The target is a 14.7 kDa ribonuclease H-like protein from Bacteria candidate phyla.

Target sequence: MLLLYTDGGSRGNPGPAAIGAVLYSETQQLLDFAAEYKGVLTNNQAEYLGLLAGLDLAKKHANESLTVYMDSELVVKQMKGEYKVKHPDIIPLKAKVDSILVNFSQVNFVHIERAKNKFADKLVNIALDSAANA

Starting binder sequence: QIDEDLFELMEQLAKKIASLNKELYEIEKSKDGDEEKKKEIRERIDEFKKKVMKLYDRIFSAFFRR

All structures and effects on binding described here are computed by a prediction model, and none is measured in the laboratory.

The first mutant, E4P/V52I, is predicted to destabilize the complex. Position 4, early in the binder's first helix, has no lasting contact with the target as either glutamate or proline. Position 52, in the second helix, rests against the target's F33 as either valine or isoleucine. The contacts therefore leave the loss unexplained. Proline could disturb the helix, or the larger isoleucine could crowd F33. The starting design remains the running best.

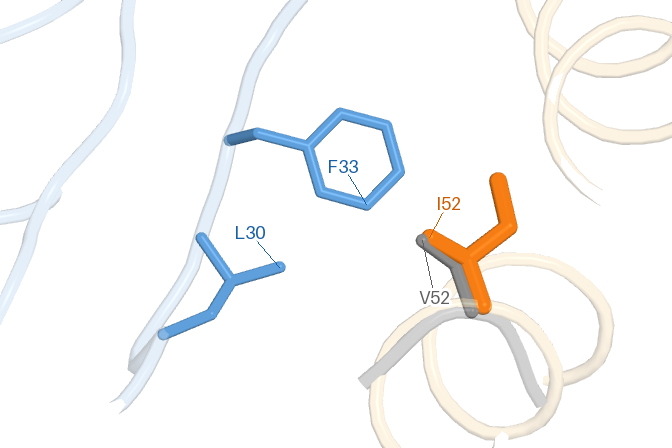
V52I beside target residues L30 and F33, with the old side chain in gray, the new one in orange and the target's residues in blue. Dashes in these pictures mark polar contacts in a single prediction; the text follows the consensus of the predictions, so the two can differ.

With K22E, predicted affinity decreases sharply. The binder's K22, in the first helix, lies against the target's Y37 and A131, whereas glutamate keeps only A131. Nearby, the binder's S19 loses its backbone hydrogen bond to the target's S130, and its Y25 loses touch with the target's G39. Lysine has a long hydrocarbon stem that can cover an aromatic ring, and the shorter, negatively charged glutamate is probably a poor substitute.

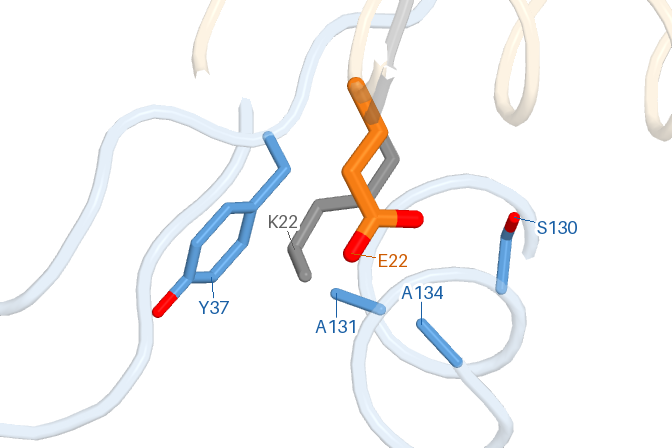
K22E with target residues Y37, S130, A131 and A134.

N21L/Y25F is predicted to impair binding severely. In the running best, these first-helix residues hold one strand of the target: N21 hydrogen-bonds to the backbone of A35 and touches E36, while Y25 lies along Y37, K38 and G39. The mutant cannot be placed reliably on the target, so there are no new contacts to interpret. Both mutations remove a polar group, and this pair alone cannot tell us which matters.

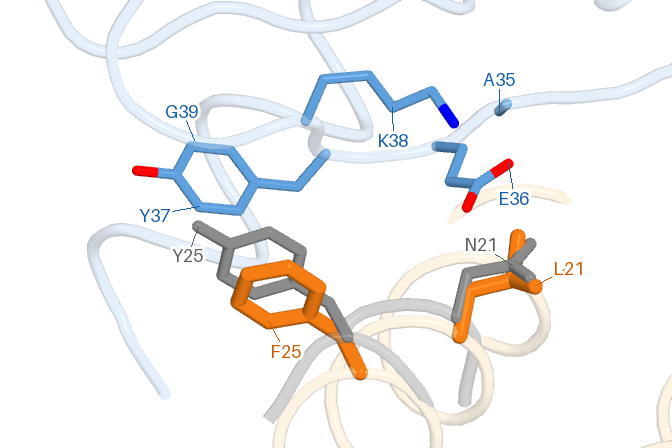
N21L/Y25F with the target's A35 through G39.

E4D leaves predicted affinity essentially unchanged. The mutation shortens the binder's side chain while keeping its negative charge, and neither version engages the target consistently. Like other neutral mutations, it is not carried forward.

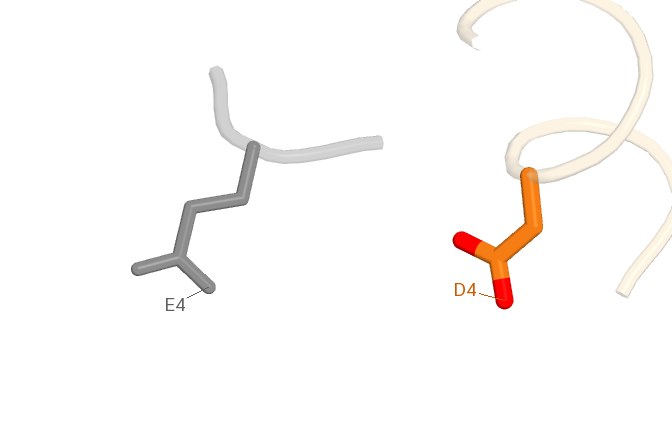
E4D, with the old binder overlaid on the new pose and no target residue near enough to draw.

The modelled interface deteriorates greatly with Y25H/D57E. Before the change, the binder's Y25 covers the target's Y37 through G39, and its D57, in the second helix, hydrogen-bonds to the target's Q29. Afterwards, no dependable binding arrangement emerges. Histidine offers a smaller, more polar ring, and glutamate moves the acidic group farther out, so either could be responsible.

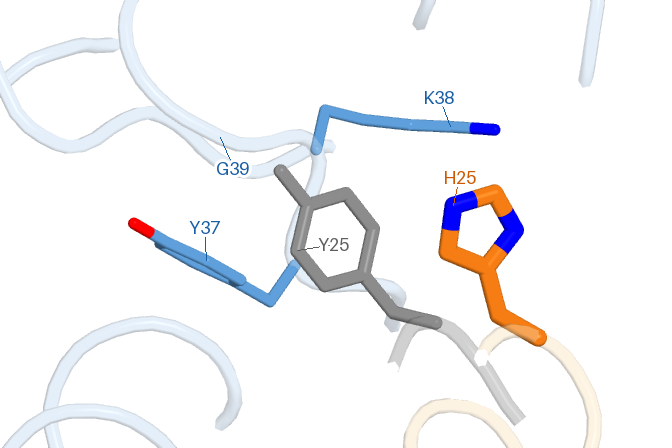
Y25H with target residues Y37, K38 and G39.

M53W is predicted to destabilize the complex considerably. The binder's M53, in the second helix, sits against the target's L30 and L31. Tryptophan keeps both contacts and adds a hydrogen bond to the L30 backbone. Elsewhere, however, the binder's S19 loses its bond to the target's S130, and its Y56 loses one to the backbone of the target's Q28. Losses on both helices suggest that the rigid, bulky ring shifts the whole binder. A new local bond need not mean a better overall fit.

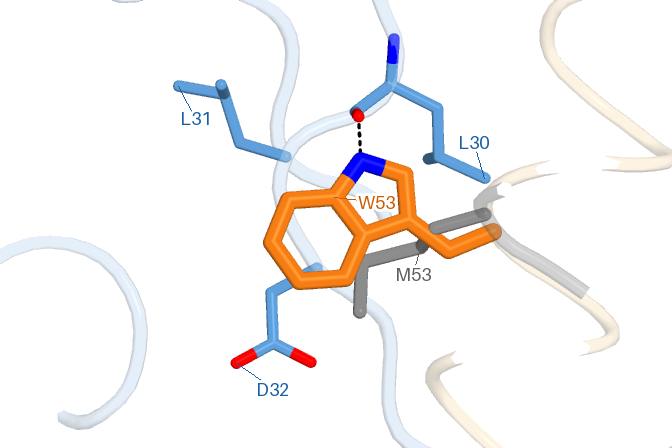
M53W with target residues L30, L31 and D32.

For Y25F alone, the modelled interface is about as good as before. Phenylalanine lies along the target's Y37, K38 and G39 just as tyrosine does, so the hydroxyl appears dispensable. This also suggests that the large loss with N21L/Y25F comes from N21L, either by itself or in combination.

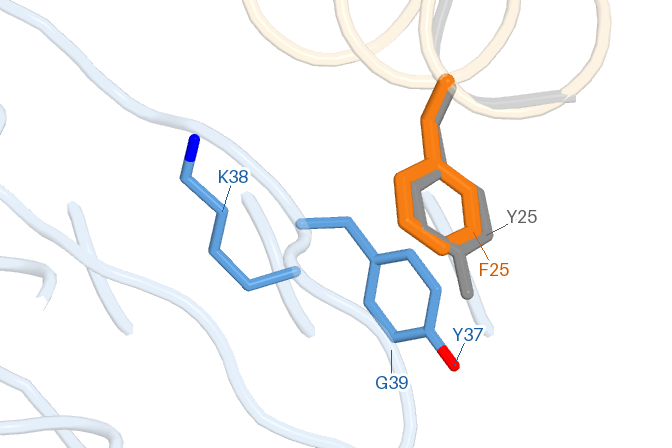
Y25F with target residues Y37, K38 and G39.

With A14I, predicted affinity increases. The small alanine in the binder's first helix only grazes the target's L123 and I126. Isoleucine makes full contact with both and also reaches F33 and F119, linking a target strand to a target helix. The binder's Y56 gains contact with F119 too, while giving up its hydrogen bond to the target's Q28. The likely explanation is that isoleucine fills a hydrophobic hollow that alanine leaves mostly empty. A14I is carried forward as the running best.

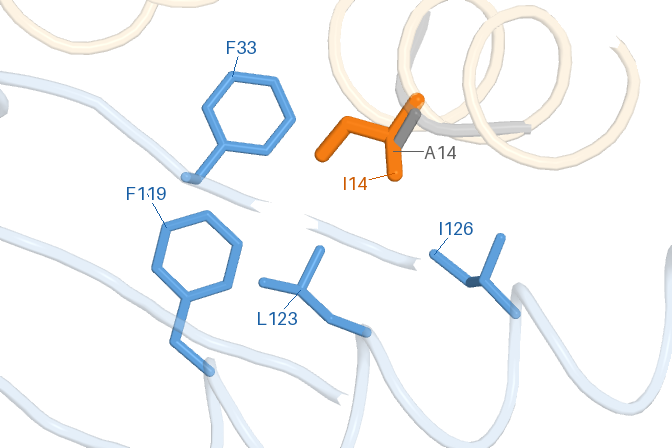
A14I among target residues F33, F119, L123 and I126.

Added to this new background, K15H/I17T has no clear effect on predicted binding. Both positions are in the first helix. Histidine takes over lysine's contact with the target's I126, while threonine only brushes the target's F33, which isoleucine meets fully. The binder's N21 also loses its hydrogen bond to the target's A35 backbone. These contacts seem to allow some latitude, although the two mutations could be offsetting each other.

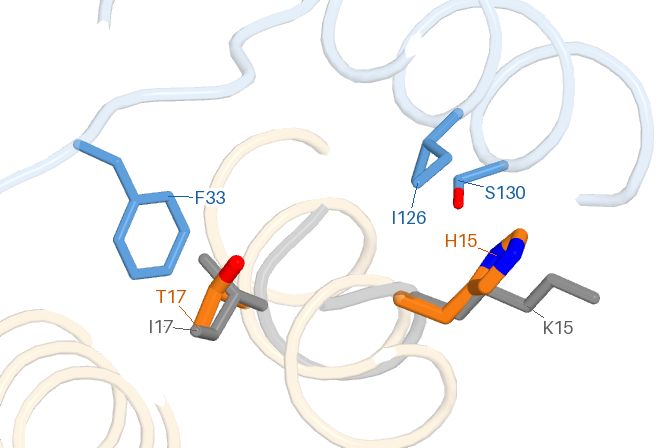
K15H/I17T with target residues F33, I126 and S130.

Y25W is predicted neither to stabilize nor to destabilize the complex. Tryptophan covers the same target residues as tyrosine, Y37 through G39. This surface apparently has room for a larger ring but offers nothing extra in return.

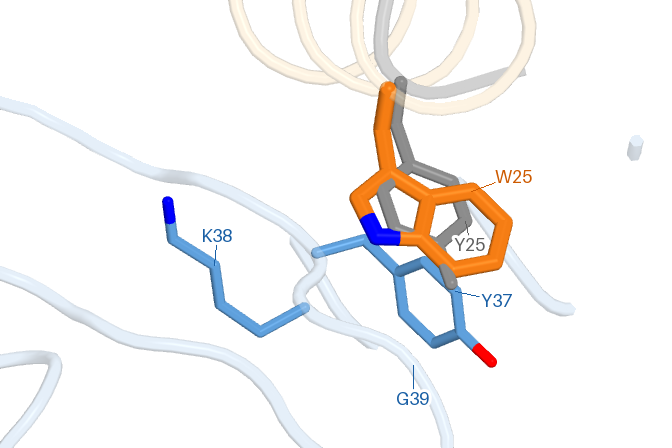
Y25W with target residues Y37, K38 and G39.

Predicted affinity decreases steeply for I17W/S19M. In the running best, the binder's I17 touches the target's F33, and its S19 makes a backbone hydrogen bond with the target's S130. The mutant's position on the target is too uncertain for its contacts to be read. Tryptophan may be too large for the space beside F33, but a contribution from methionine cannot be excluded.

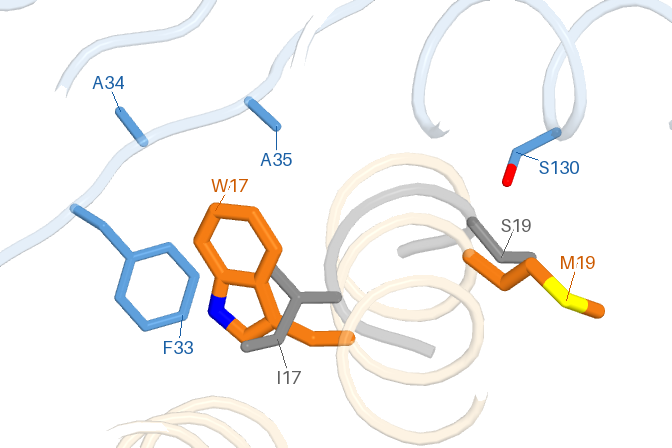
I17W/S19M with target residues F33, A34, A35 and S130.

M53Q makes little difference to the modelled interface. Glutamine stays against the target's L30 and trades methionine's nonpolar contact with L31 for a hydrogen bond to that residue's backbone. The binder's A18 meanwhile loses contact with the target's I126. Glutamine is polar but resembles methionine in length and flexibility. Taken with M53W, this suggests that shape matters more than hydrophobicity at position 53.

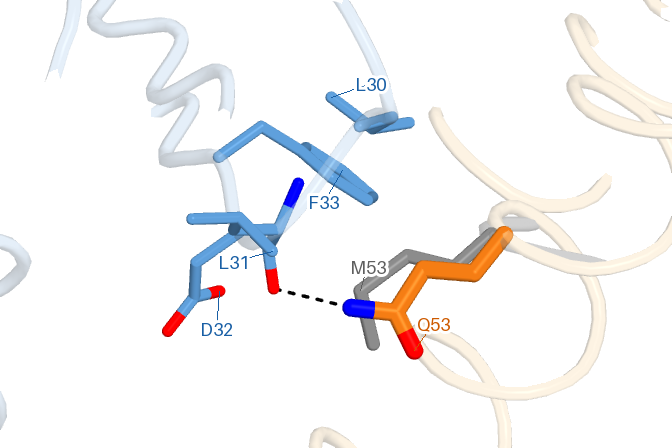
M53Q with target residues L30, L31, D32 and F33.

Predicted affinity holds steady with S19N. Asparagine preserves the backbone hydrogen bond to the target's S130 and adds further hydrogen bonding to the same residue. Such a bond may earn little, because polar groups must give up their bonds to water to form it.

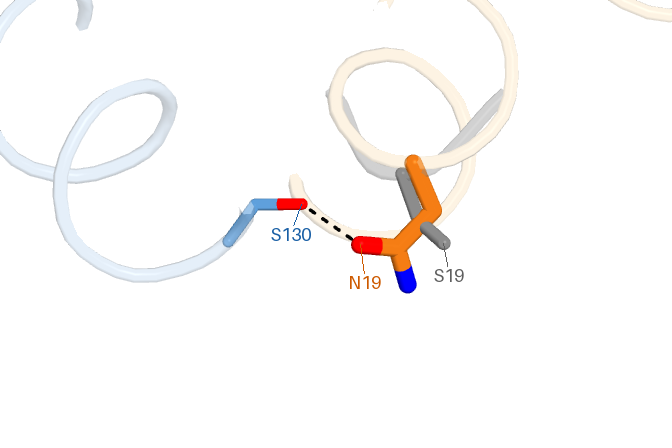
S19N beside target residue S130.

N21R is predicted to impair binding. Arginine keeps the contact with the target's E36 and forms a salt bridge with it, but lacks asparagine's hydrogen bond to the A35 backbone. The binder's Y56 also comes away from the target's F119. Since K15H/I17T loses the A35 bond without a clear penalty, that bond is unlikely to be the whole explanation. A compact polar side chain probably fits against this strand better than a long charged one.

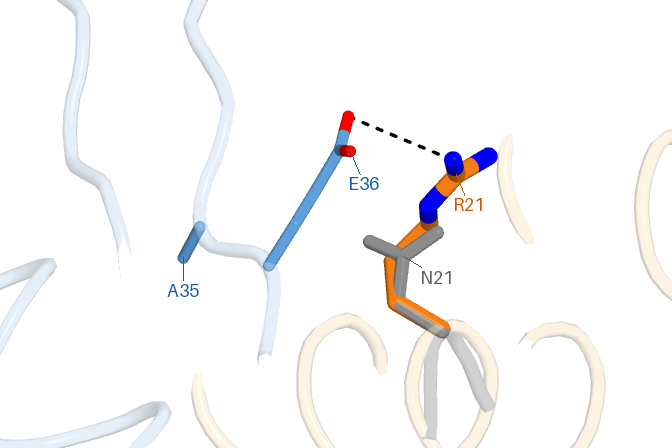
N21R with target residues A35 and E36.

Y25T is predicted to destabilize the complex substantially. Threonine keeps none of tyrosine's contacts with the target's Y37, K38 and G39, and the binder's A18 slips off the target's I126. With phenylalanine and tryptophan both tolerated, the natural inference is that position 25 needs the reach and broad face of a large aromatic ring.

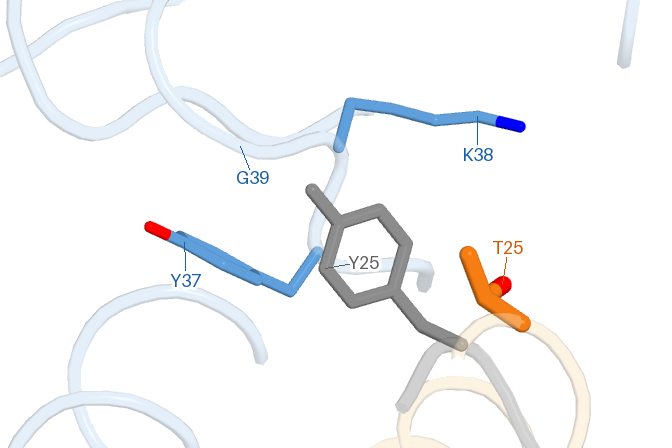
Y25T with target residues Y37, K38 and G39.

With I17V/K49F, the modelled interface deteriorates markedly. The binder's K49, in the second helix, forms a salt bridge with the target's D32, hydrogen-bonds to the backbone of F33 and leans on that residue. Phenylalanine still touches both but can make neither polar interaction. Valine at position 17 only skims F33. The binder's M53 gains contact with the target's F33, while its Y56 loses F119. Setting a nonpolar ring against an aspartate in place of its charged partner is a plausible cause, though K49F is not tested alone.

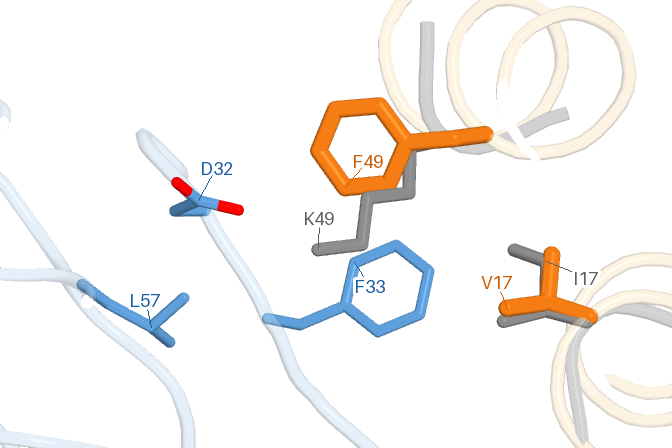
I17V/K49F with target residues D32, F33 and L57.

I17V/K22Y is predicted to improve binding. Here valine maintains isoleucine's contact with the target's F33. Tyrosine keeps lysine's contacts with the target's Y37 and A131 and extends to A134, just beyond the target helix. A broad ring may cover this largely nonpolar patch better than lysine's narrow stem, although the gain belongs to the two mutations together. The result also shows that valine can be accommodated at position 17, which strengthens the suspicion against K49F. Both mutations join A14I in the running best.

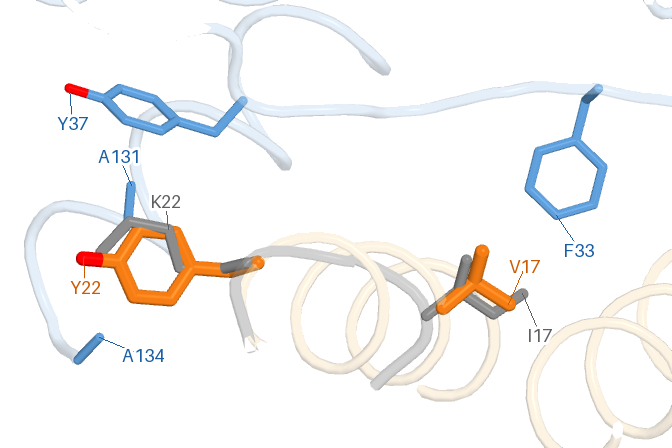
I17V/K22Y with target residues F33, Y37, A131 and A134.

L24I/Y25W leaves the predicted stability of the complex about where it is. The binder's position 24, in the first helix, has no persistent target contact as leucine or isoleucine. Tryptophan at position 25 again covers the target's Y37 through G39, as tyrosine does. Neither mutation is kept.

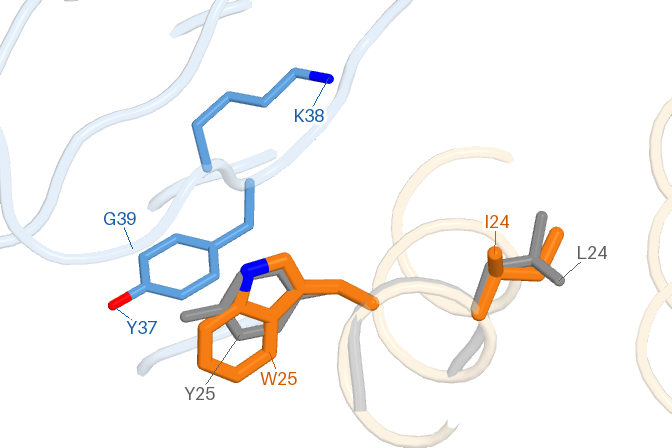
L24I/Y25W with target residues Y37, K38 and G39.

The best design overall is A14I/I17V/K22Y. Its interface is modelled with confidence, and it is predicted to bind far better than the starting design.

Final binder sequence: QIDEDLFELMEQLIKKVASLNYELYEIEKSKDGDEEKKKEIRERIDEFKKKVMKLYDRIFSAFFRR

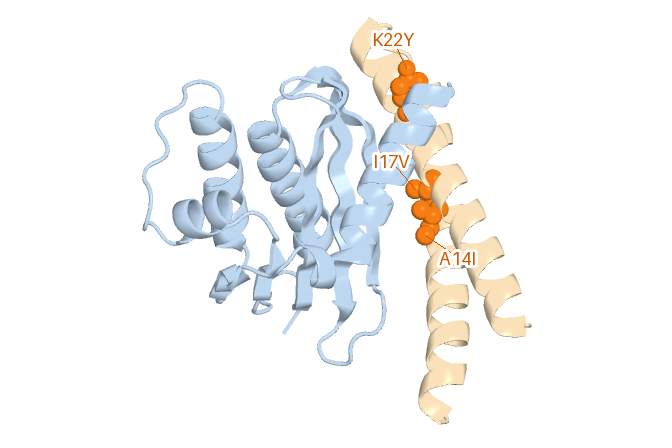
The whole final complex, with the target in pale blue, the binder in pale orange and the side chains that differ from the start as orange spheres.

Against this target, the predictions favor a binder that fills the hydrophobic space between the target's F33, F119, L123 and I126. Isoleucine at binder position 14 does this and is the only mutation predicted to help on its own. Around it, modest nonpolar side chains suit the site: the binder's V17 and V52 meet the target's F33, A18 meets I126, and Y56 covers Y24, L30 and F119 while hydrogen-bonding to Y24. Farther along the first helix, the predictions favor aromatic rings, with tyrosine at position 22 over the target's Y37, A131 and A134, and tyrosine, phenylalanine or tryptophan at position 25 over Y37 through G39.

The favored polar residues are a compact asparagine at binder position 21, by the target's A35 backbone, and lysine at position 49, by D32 and the F33 backbone. Position 53 takes a slender, flexible methionine or glutamine against the target's L30 and L31. The salt bridge from the binder's E11 to the target's K122 persists, but its importance is untested.

The predictions argue against glutamate at binder position 22, threonine at 25, arginine at 21 and tryptophan at 53. Leucine at 21, tryptophan at 17, histidine at 25 and phenylalanine at 49 are also suspect, though each appears only in a double mutant. Above all, the predictions favor filling available space with a side chain of suitable shape, while an extra hydrogen bond or salt bridge brings no predicted gain by itself.